A nanobody against a SecDF P1 head subdomain protein

The target was a SecDF P1 head subdomain domain-containing protein from Alphaproteobacteria.

Target sequence: MRRLFGGVAVALAAASPLTAPAAAEPVWLEVSQAISGTDQRSGQAVVNFILTTAGREVFARFTAAHVGRRIDIRVDGKTWLRPVIQEPVNGGIGQIPVPTVEAGRVLARRLATEGARLEVEAVE

Starting nanobody, numbered sequentially rather than by an antibody scheme: QVQLVESGGGSVQAGGSLRLSCVASGDLSSILYLGWFRQAPGKEREGVAALILEDGEAYYADSVKGRFTVSLDNAKNTVYLQMNSLKPEDTALYYCAAIDGSGPFSSLSSGTIYWGQGTQVTVSA

Predicted starting complex, target first:
């Protein structure tokens, strides 16, 4: 029996369960140096960090694109700051308040370690 | 805009226990951690214990680790400090603190700290 085709496949564009959702992606910043410290007056422990030249340039572009937005600043997926960007940040230097000196030492050591991820992402 | 009210301080003999409470109120949406500081006579104020609010991870000063426990009741916005095996060196004015990590970011200082008025803990030998 020969096949007769009126059985034409209707070729509409495939339905898209594969359409990627629109998502903000985190931006990773390369850290040059991180040092724990203490504000003598309040006893507040802090970590000061300095980005590499590449990290500074990435962060300057990120902040320029997100003026007026709140962002997350994360180390290894954990949020440590959630600031609002008021203007582009070009200096490549930042400070993270931490709850204890011990937390600051852990965070500073982590930021100085290969493979650590200092990330920023816009919060909506 | 954050108000912090401590309670639970008092006098106890060495080896005893106390539980401090701190009720936080106001706009907590930008608070990153809640915790406890202390200041003994003649010493600098120091961080004792705190919780990161996002994941509940706790941090402790080395001098209190294993003896003190910080915890949070999210429903009541109350942070607790359970202090066990108390020593005379734990004698201090204890402050509840809330750390606000929001604001302009560049070369930020340590953020804004909201303080309670403090509650005295006295440990006698």
């Amino acid at each position: 029996m020969r096949r007769l085709f009126g059985g034409v496949a209707v070729a509409l564009a495939a339905a898209s369960p594969l359409t990627a959702p629109a998502a903000a992606e985190p931006v990773w910043l390369e850290v040059s140096q991180a040092i724990s410290g203490t504000d003598q007056r309040s006893g507040q422990a802090v970590v000061n960090f300095i980005l590499t030249t590449a990290g500074r340039e990435v962060f300057a572009r990120f902040t320029a694109a997100h003026v007026g937005r709140r962002i997350d600043i994360r180390v290894d997926g954990k949020t440590w700051l959630r600031p609002v960007i008021q203007e582009p940040v070009n200096g490549g230097i930042g400070q993270i308040p931490v709850p204890t000196v011990e937390a600051g030492r852990v965070l500073a050591r982590r930021l100085a370690t290969e493979g650590a991820r200092l990330e920023v992402e816009a919060v909506e | 805009q954050v108000q912090l009210v401590e309670s639970g301080g008092g006098s106890v003999q060495a080896g005893g226990s106390l539980r401090l409470s701190c009720v936080a109120s106001g706009d907590l949406s930008s608070i990153l951690y809640l915790g406890w500081f202390r200041q003994a006579p003649g010493k600098e104020r120091e961080g004792v214990a705190a919780l990161i609010l996002e994941d509940g991870e706790a941090y402790y000063a080395d001098s209190v680790k294993g003896r003190f426990t910080v915890s949070l009741d999210n429903a009541k916005n109350t942070v607790y400090l359970q202090m066990n095996s108390l020593k005379p060196e734990d004698t201090a004015l204890y402050y509840c603190a809330a750390i606000d990590g929001s604001g302009p970011f560049s070369s930020l200082s340590s953020g804004t700290i909201y303080w309670g008025q403090g509650t005295q803990v006295t440990v006698s030998a």

All structures and binding changes came from a computer model's assessment of each variant's interface, and none was measured.

The first step changed the binder's glutamate 54 to aspartate and tyrosine 59 to phenylalanine, both in CDR2. Glu54 had hydrogen-bonded to the backbone of target Thr79, and Tyr59 had rested against target Trp80, Pro99 and Ala103. The variant's affinity was estimated to be lower than that of the starting design, which remained the baseline. No reliable pose emerged, so the effects of the shorter acid and the missing hydroxyl could not be separated.

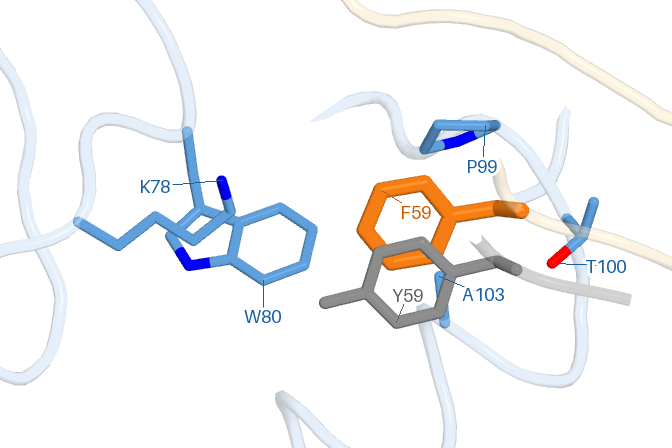
Tyrosine 59 to phenylalanine, with the old side chain gray, the new one orange, and target residues including Trp80, Pro99 and Ala103 blue. Here and below, any dashes link polar atoms that lie close in one sampled model; a bond that most other predictions lack is treated as absent in the text.

The second step changed serine 107 to threonine in CDR3, where the serine had grazed target Ile93. The replacement was predicted to match the baseline and was not kept. Threonine merely brushed target Gln95, suggesting that one extra methyl group buried little surface.

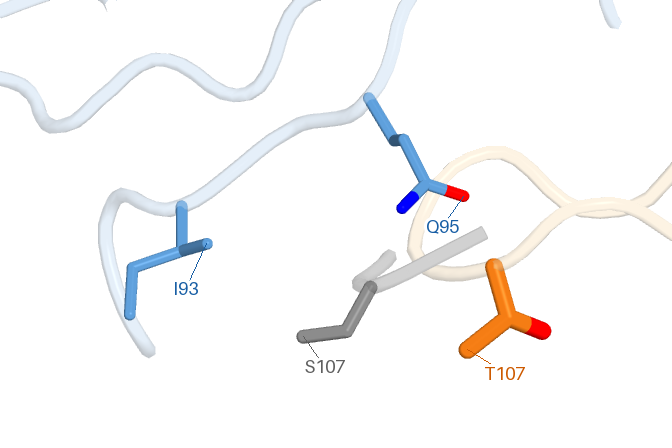
Serine 107 to threonine, beside target Ile93 and Gln95.

Next came phenylalanine 105 to asparagine in CDR3. The ring had nestled among target Phe49, Phe59, Ile73, Leu81, Pro83, Val89 and Gly94. In the model, the replacement appeared to leave binding no better or worse, and phenylalanine stayed. Asparagine found no stable partner, and binder Gly103 and Pro104 lost their contacts with target Val84 and Gln86. The contacts did not explain why such losses cost so little.

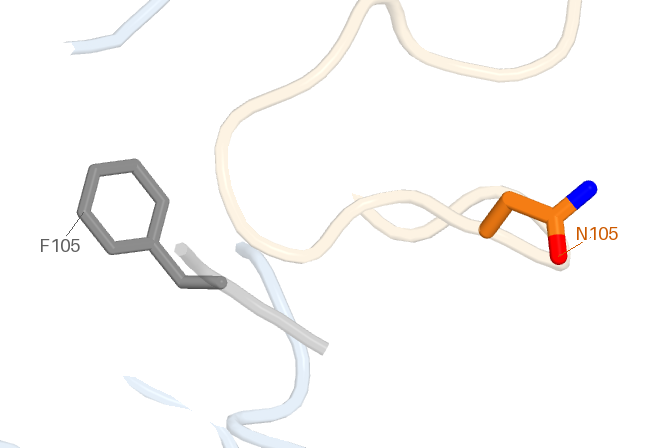
Phenylalanine 105 to asparagine, with the old binder laid onto the new pose and no target residue close enough to draw.

The fourth step changed glutamate 57 to tryptophan in CDR2, where the acid had formed a salt bridge with target Lys78. The replacement impaired predicted binding and was dropped. The variant could not be placed with confidence, but exchanging a carboxylate for a bulky neutral ring plausibly removed a useful charge pair.

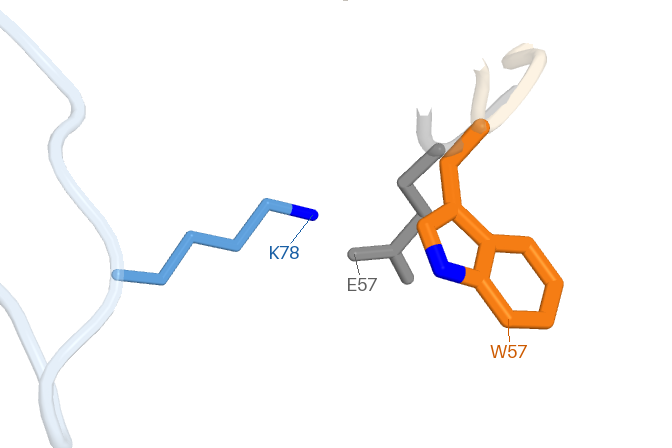
Glutamate 57 to tryptophan, beside target Lys78.

The fifth step combined isoleucine 52 to phenylalanine in CDR2 with serine 107 to leucine. Ile52 had lain against target Lys78 and Trp80, while Ser107 had just reached target Ile93. Affinity was estimated to be higher, and this variant became the baseline. Phe52 met target Lys78 and Thr79, Leu107 leaned on target Ile93, and binder Glu54 exchanged its hydrogen bond for a salt bridge with target Arg82. Larger nonpolar side chains may have filled the interface better, although this step alone could credit neither.

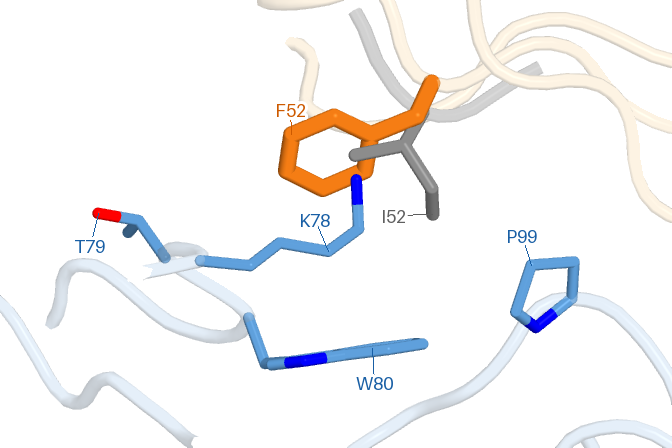
Isoleucine 52 to phenylalanine, near target Lys78, Thr79, Trp80 and Pro99.

The sixth step changed tyrosine 33 to tryptophan in CDR1, where tyrosine had touched target Val98 and Pro99. The variant was predicted to outperform the baseline and took its place. Trp33 lay against target Pro99, now joined by binder Phe37, while binder Tyr59 moved toward target Glu102 and binder Glu54 returned to target Thr79. Aromatic faces stack well on proline, and the broader indole probably improved the fit around this loop.

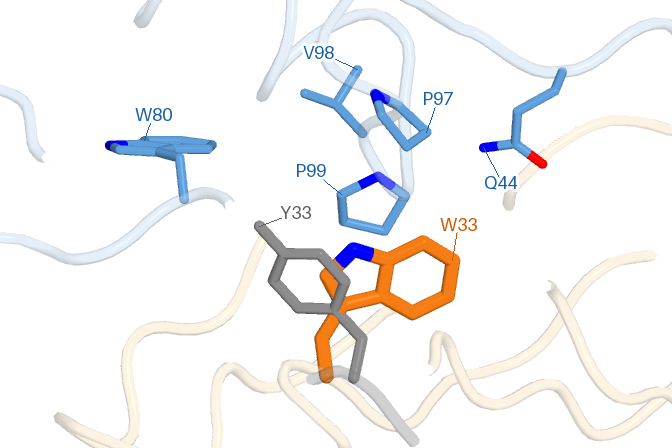
Tyrosine 33 to tryptophan, near target Pro97, Val98 and Pro99.

The seventh step paired leucine 32 to methionine in CDR1 with serine 102 to isoleucine in CDR3. Leu32 had contacted target Leu81, and Ser102 had hydrogen-bonded to target Arg70. In the model, the pair appeared to leave the nanobody a poorer binder, and it was discarded. Met32 reached target Thr79, while Ile102 met target Leu81, Pro97 and Val98. The new nonpolar contacts apparently did not make up for those surrendered, though either replacement could have been responsible.

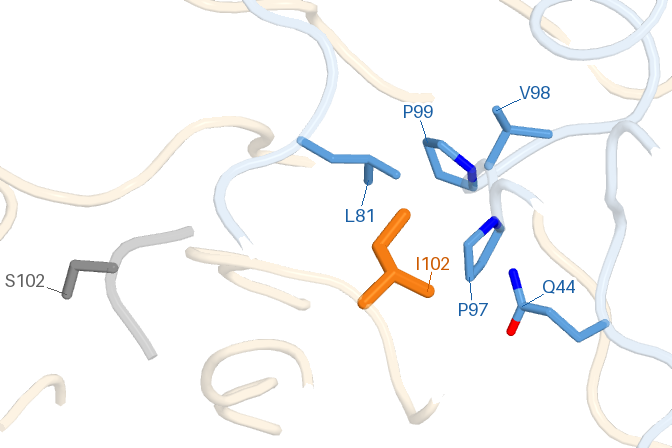
Serine 102 to isoleucine, near target Leu81, Pro97 and Val98, with the old binder laid onto the new pose.

The eighth step changed serine 102 to tryptophan, again replacing the partner of target Arg70. This scarcely moved predicted binding, and serine was retained. The pose shifted, with Trp102 hydrogen-bonding to target Gln44 and covering target Pro97 through Pro99. Target Arg82 lost its backbone bond to binder Gly101 but gained contacts with binder Ser30 and Leu32, so gains and losses may have cancelled.

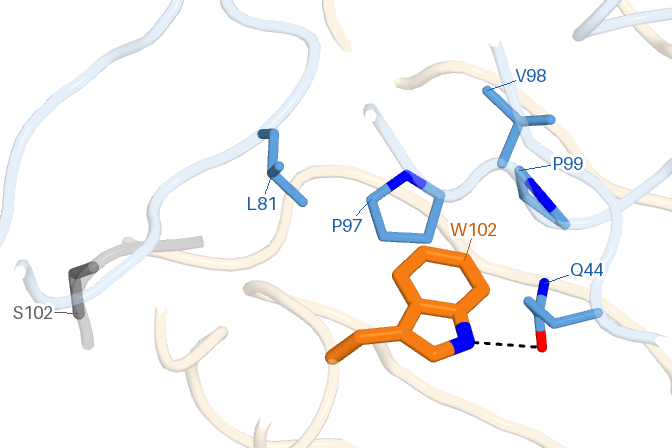
Serine 102 to tryptophan, near target Gln44 and Pro97 through Pro99, with the old binder laid onto the new pose.

Aspartate 55 to glutamate in CDR2 was then tried with serine 110 to asparagine in CDR3. Asp55 had formed a salt bridge with target Lys78, and Ser110 had touched target Leu81. Estimated affinity fell below that of the baseline, which stood. Glu55 only skimmed target Lys78, and Asn110 lay against target Pro97. Keeping the charge had not kept the salt bridge, so side-chain length may have mattered, though the asparagine could also have contributed.

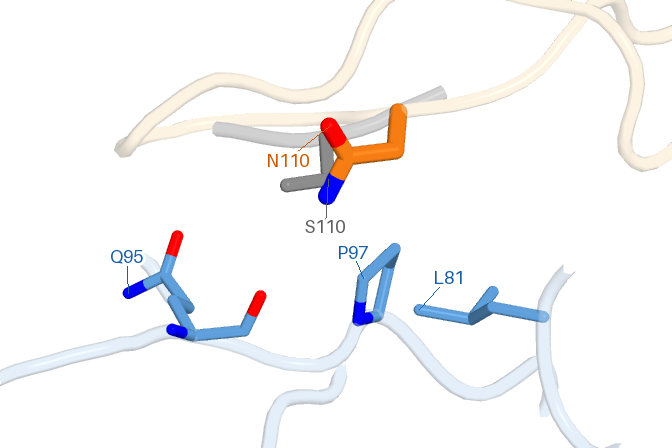
Serine 110 to asparagine, near target Leu81, Gln95 and Pro97.

The tenth step changed aspartate 55 to tyrosine, at the same salt bridge with target Lys78. The baseline was predicted to be by far the better binder. No dependable pose was found for the variant. Together with the result at binder position 57, this suggested that the lysine favored acidic neighbors over large aromatic ones.

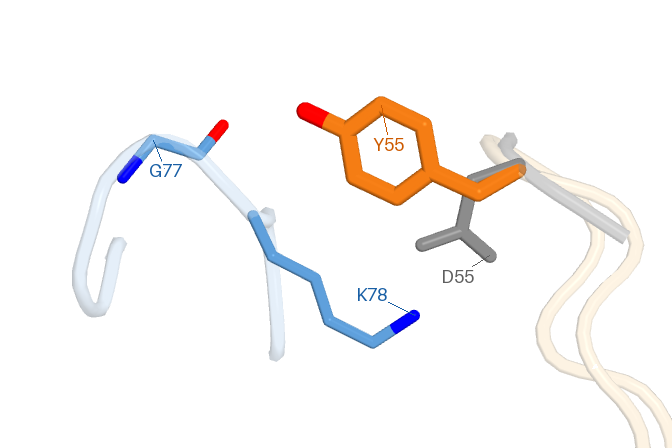
Aspartate 55 to tyrosine, near target Gly77 and Lys78, with the variant laid onto the earlier pose.

The eleventh step changed tyrosine 59 to asparagine. The ring had lain along a target helix, touching Glu102, Ala103 and Val106. Modelled binding appeared neither better nor worse, and tyrosine stayed. Asn59 contacted target Pro99 and Ala103, while target Glu102 lost its bonds to binder Tyr60 and Lys65 and gained one to the backbone of binder Asp62. This part of the interface seemed able to rearrange around a smaller residue.

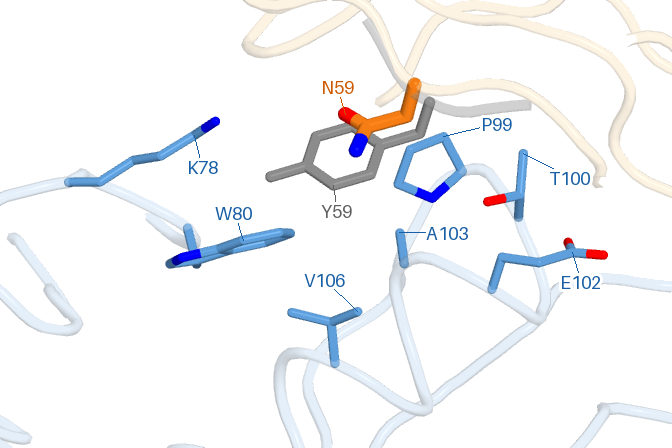
Tyrosine 59 to asparagine, near target Pro99, Glu102, Ala103 and Val106.

The twelfth step changed serine 102 to proline, at the hydrogen bond with target Arg70. The replacement severely impaired predicted binding and was rejected. No trustworthy pose remained. Since tryptophan had been tolerated here, losing the hydroxyl was unlikely to be the whole cause. Proline restricts the main chain and may have distorted the stretch where binder Gly101 and Gly103 bonded to the target backbone.

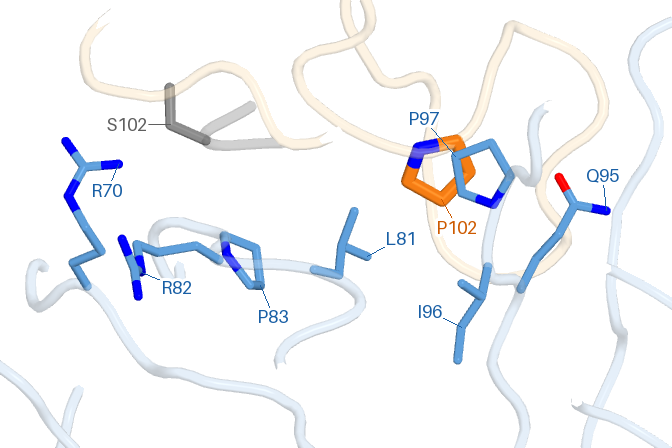
Serine 102 to proline, near target Arg70, Arg82 and Pro83, with the variant laid onto the earlier pose.

The thirteenth step joined leucine 32 to proline with glycine 103 to glutamine. Leu32 had touched target Leu81, and Gly103 had shared a backbone hydrogen bond with target Val84. Affinity was estimated to be far lower, and neither replacement was kept. Pro32 met target Trp80, Gln103 only grazed target Pro83 and Val84, and binder Gly101 lost its bond to target Arg82. Disrupted backbone pairing was a likely cause, although it could not be assigned to one replacement.

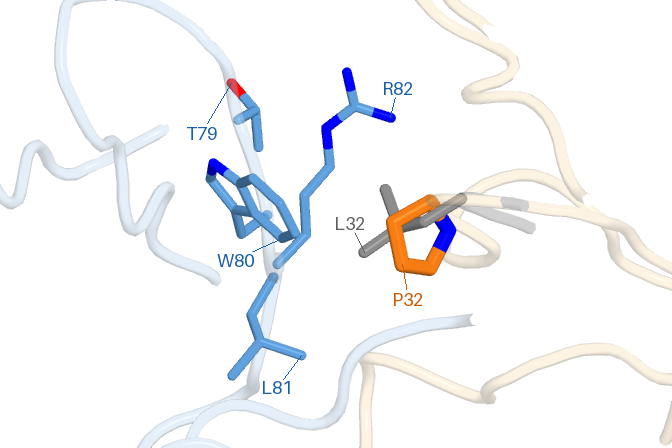
Leucine 32 to proline, beside target Thr79, Trp80, Leu81 and Arg82.

The fourteenth step changed phenylalanine 52 to tyrosine, adding a hydroxyl to a ring that by then rested on target Lys78 and Trp80. The baseline was expected to remain the better binder and was retained. Tyr52 contacted target Lys78 and hydrogen-bonded to the backbone of target Thr79, while binder Glu54 lost its bond there. The hydroxyl apparently displaced an existing partner, perhaps paying to shed water without adding a net bond.

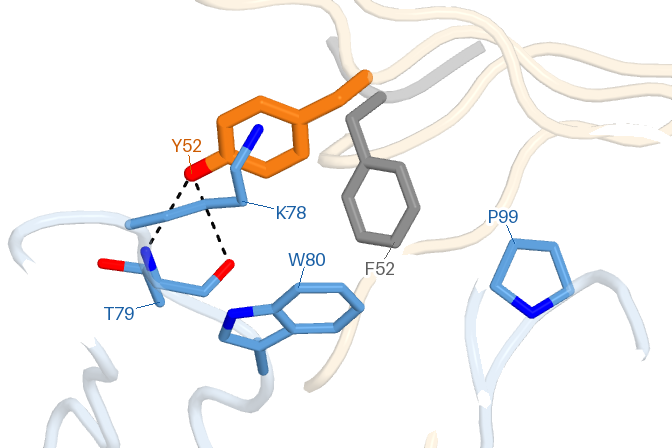
Phenylalanine 52 to tyrosine, near target Lys78, Thr79 and Trp80.

The fifteenth step returned phenylalanine 52 to isoleucine, at the same contact with target Lys78 and Trp80. In the model, this appeared to weaken binding, so phenylalanine stayed. Isoleucine touched both residues too, but binder Phe37 left target Pro99, and binder Tyr59 moved from target Glu102 and Val106 toward target Lys78 and Trp80. This reversal isolated a benefit of Phe52, whose ring may have organized the neighboring aromatic side chains.

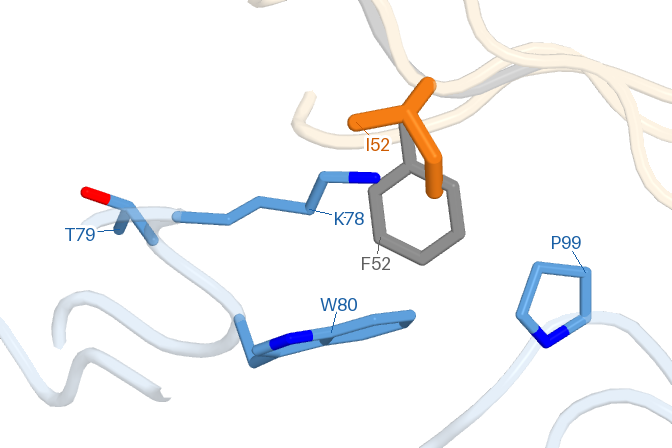
Phenylalanine 52 to isoleucine, near target Lys78, Trp80 and Pro99.

The sixteenth step combined isoleucine 99 to leucine with leucine 107 to serine, both in CDR3. Neither old residue had a persistent target contact in the baseline. The pair greatly improved predicted binding and was carried forward. Binder Leu99 reached target Pro97, and the restored Ser107 settled against target Ile93. Moving the branch point at position 99 and reducing bulk at 107 may have seated the loop better, but their shares remained unresolved.

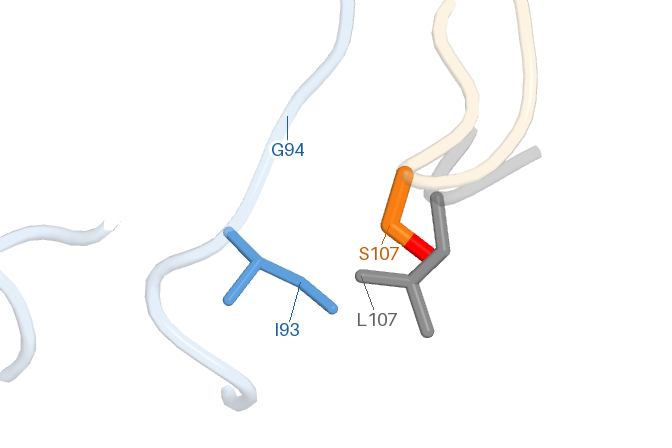
Leucine 107 to serine, beside target Ile93 and Gly94.

The seventeenth step changed phenylalanine 105 to tyrosine and serine 109 to phenylalanine in CDR3. Phe105 had sat among target Phe59, Ile73, Leu81, Pro83 and Val89, while Ser109 had brushed target Gln95. Estimated affinity was close to that of the baseline, which was kept. Tyr105 exchanged target Leu81 for Ile85 and preserved a backbone bond to target Val84, while Phe109 remained marginal. The hydrophobic patch apparently accepted either ring, and the added bulk at 109 found little to cover.

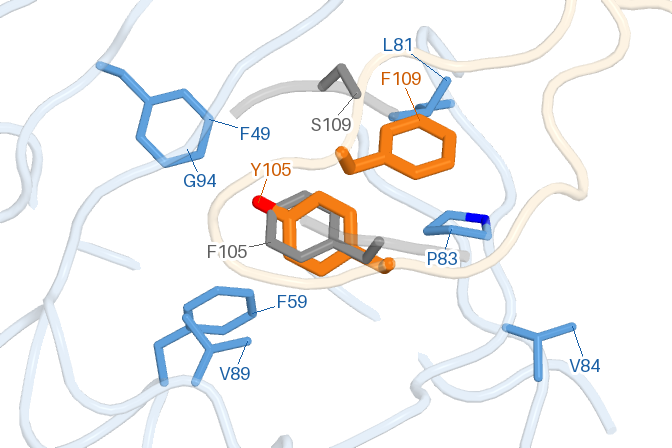
Phenylalanine 105 to tyrosine and serine 109 to phenylalanine, with target Phe59, Leu81, Pro83, Val84 and Val89.

The best design overall came from the sixteenth step. It carried tyrosine 33 to tryptophan, isoleucine 52 to phenylalanine and isoleucine 99 to leucine, with position 107 back at serine. It was predicted to bind far better than the starting nanobody, through a confidently modelled interface.

Final sequence: QVQLVESGGGSVQAGGSLRLSCVASGDLSSILWLGWFRQAPGKEREGVAALFLEDGEAYYADSVKGRFTVSLDNAKNTVYLQMNSLKPEDTALYYCAALDGSGPFSSLSSGTIYWGQGTQVTVSA

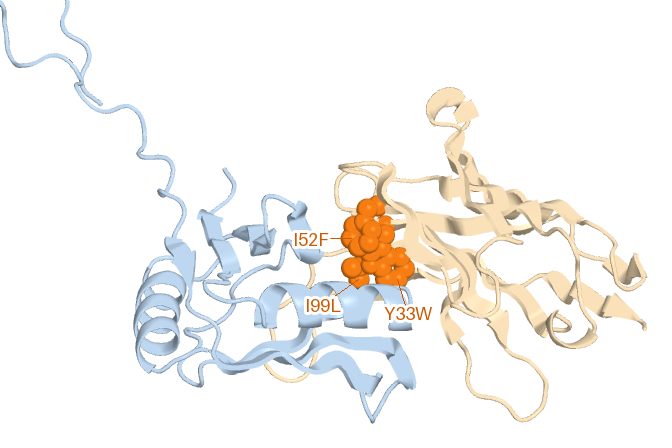
The final complex, with the target pale blue, the binder pale orange and the side chains that differ from the start as orange spheres.

The predictions favored a binder that covered the target's Pro97 to Pro99 stretch and Trp80 with nonpolar side chains. Binder Trp33 and Phe52 each had support from a single replacement, and Leu99 had support in combination with Ser107. They also favored aspartate at binder position 55 and glutamate at 57 beside target Lys78, and a CDR3 whose Gly101 and Gly103 paired with the backbone of target Arg82 and Val84. Binder Leu32 and Glu54 were best left in place, though both were varied only in pairs. Binder Phe105 covered a hydrophobic patch yet proved replaceable, as did Tyr59. The changes to avoid were aromatic rings in place of the acids at 55 and 57, a hydroxyl on the ring at 52, and proline at 102 within the paired backbone.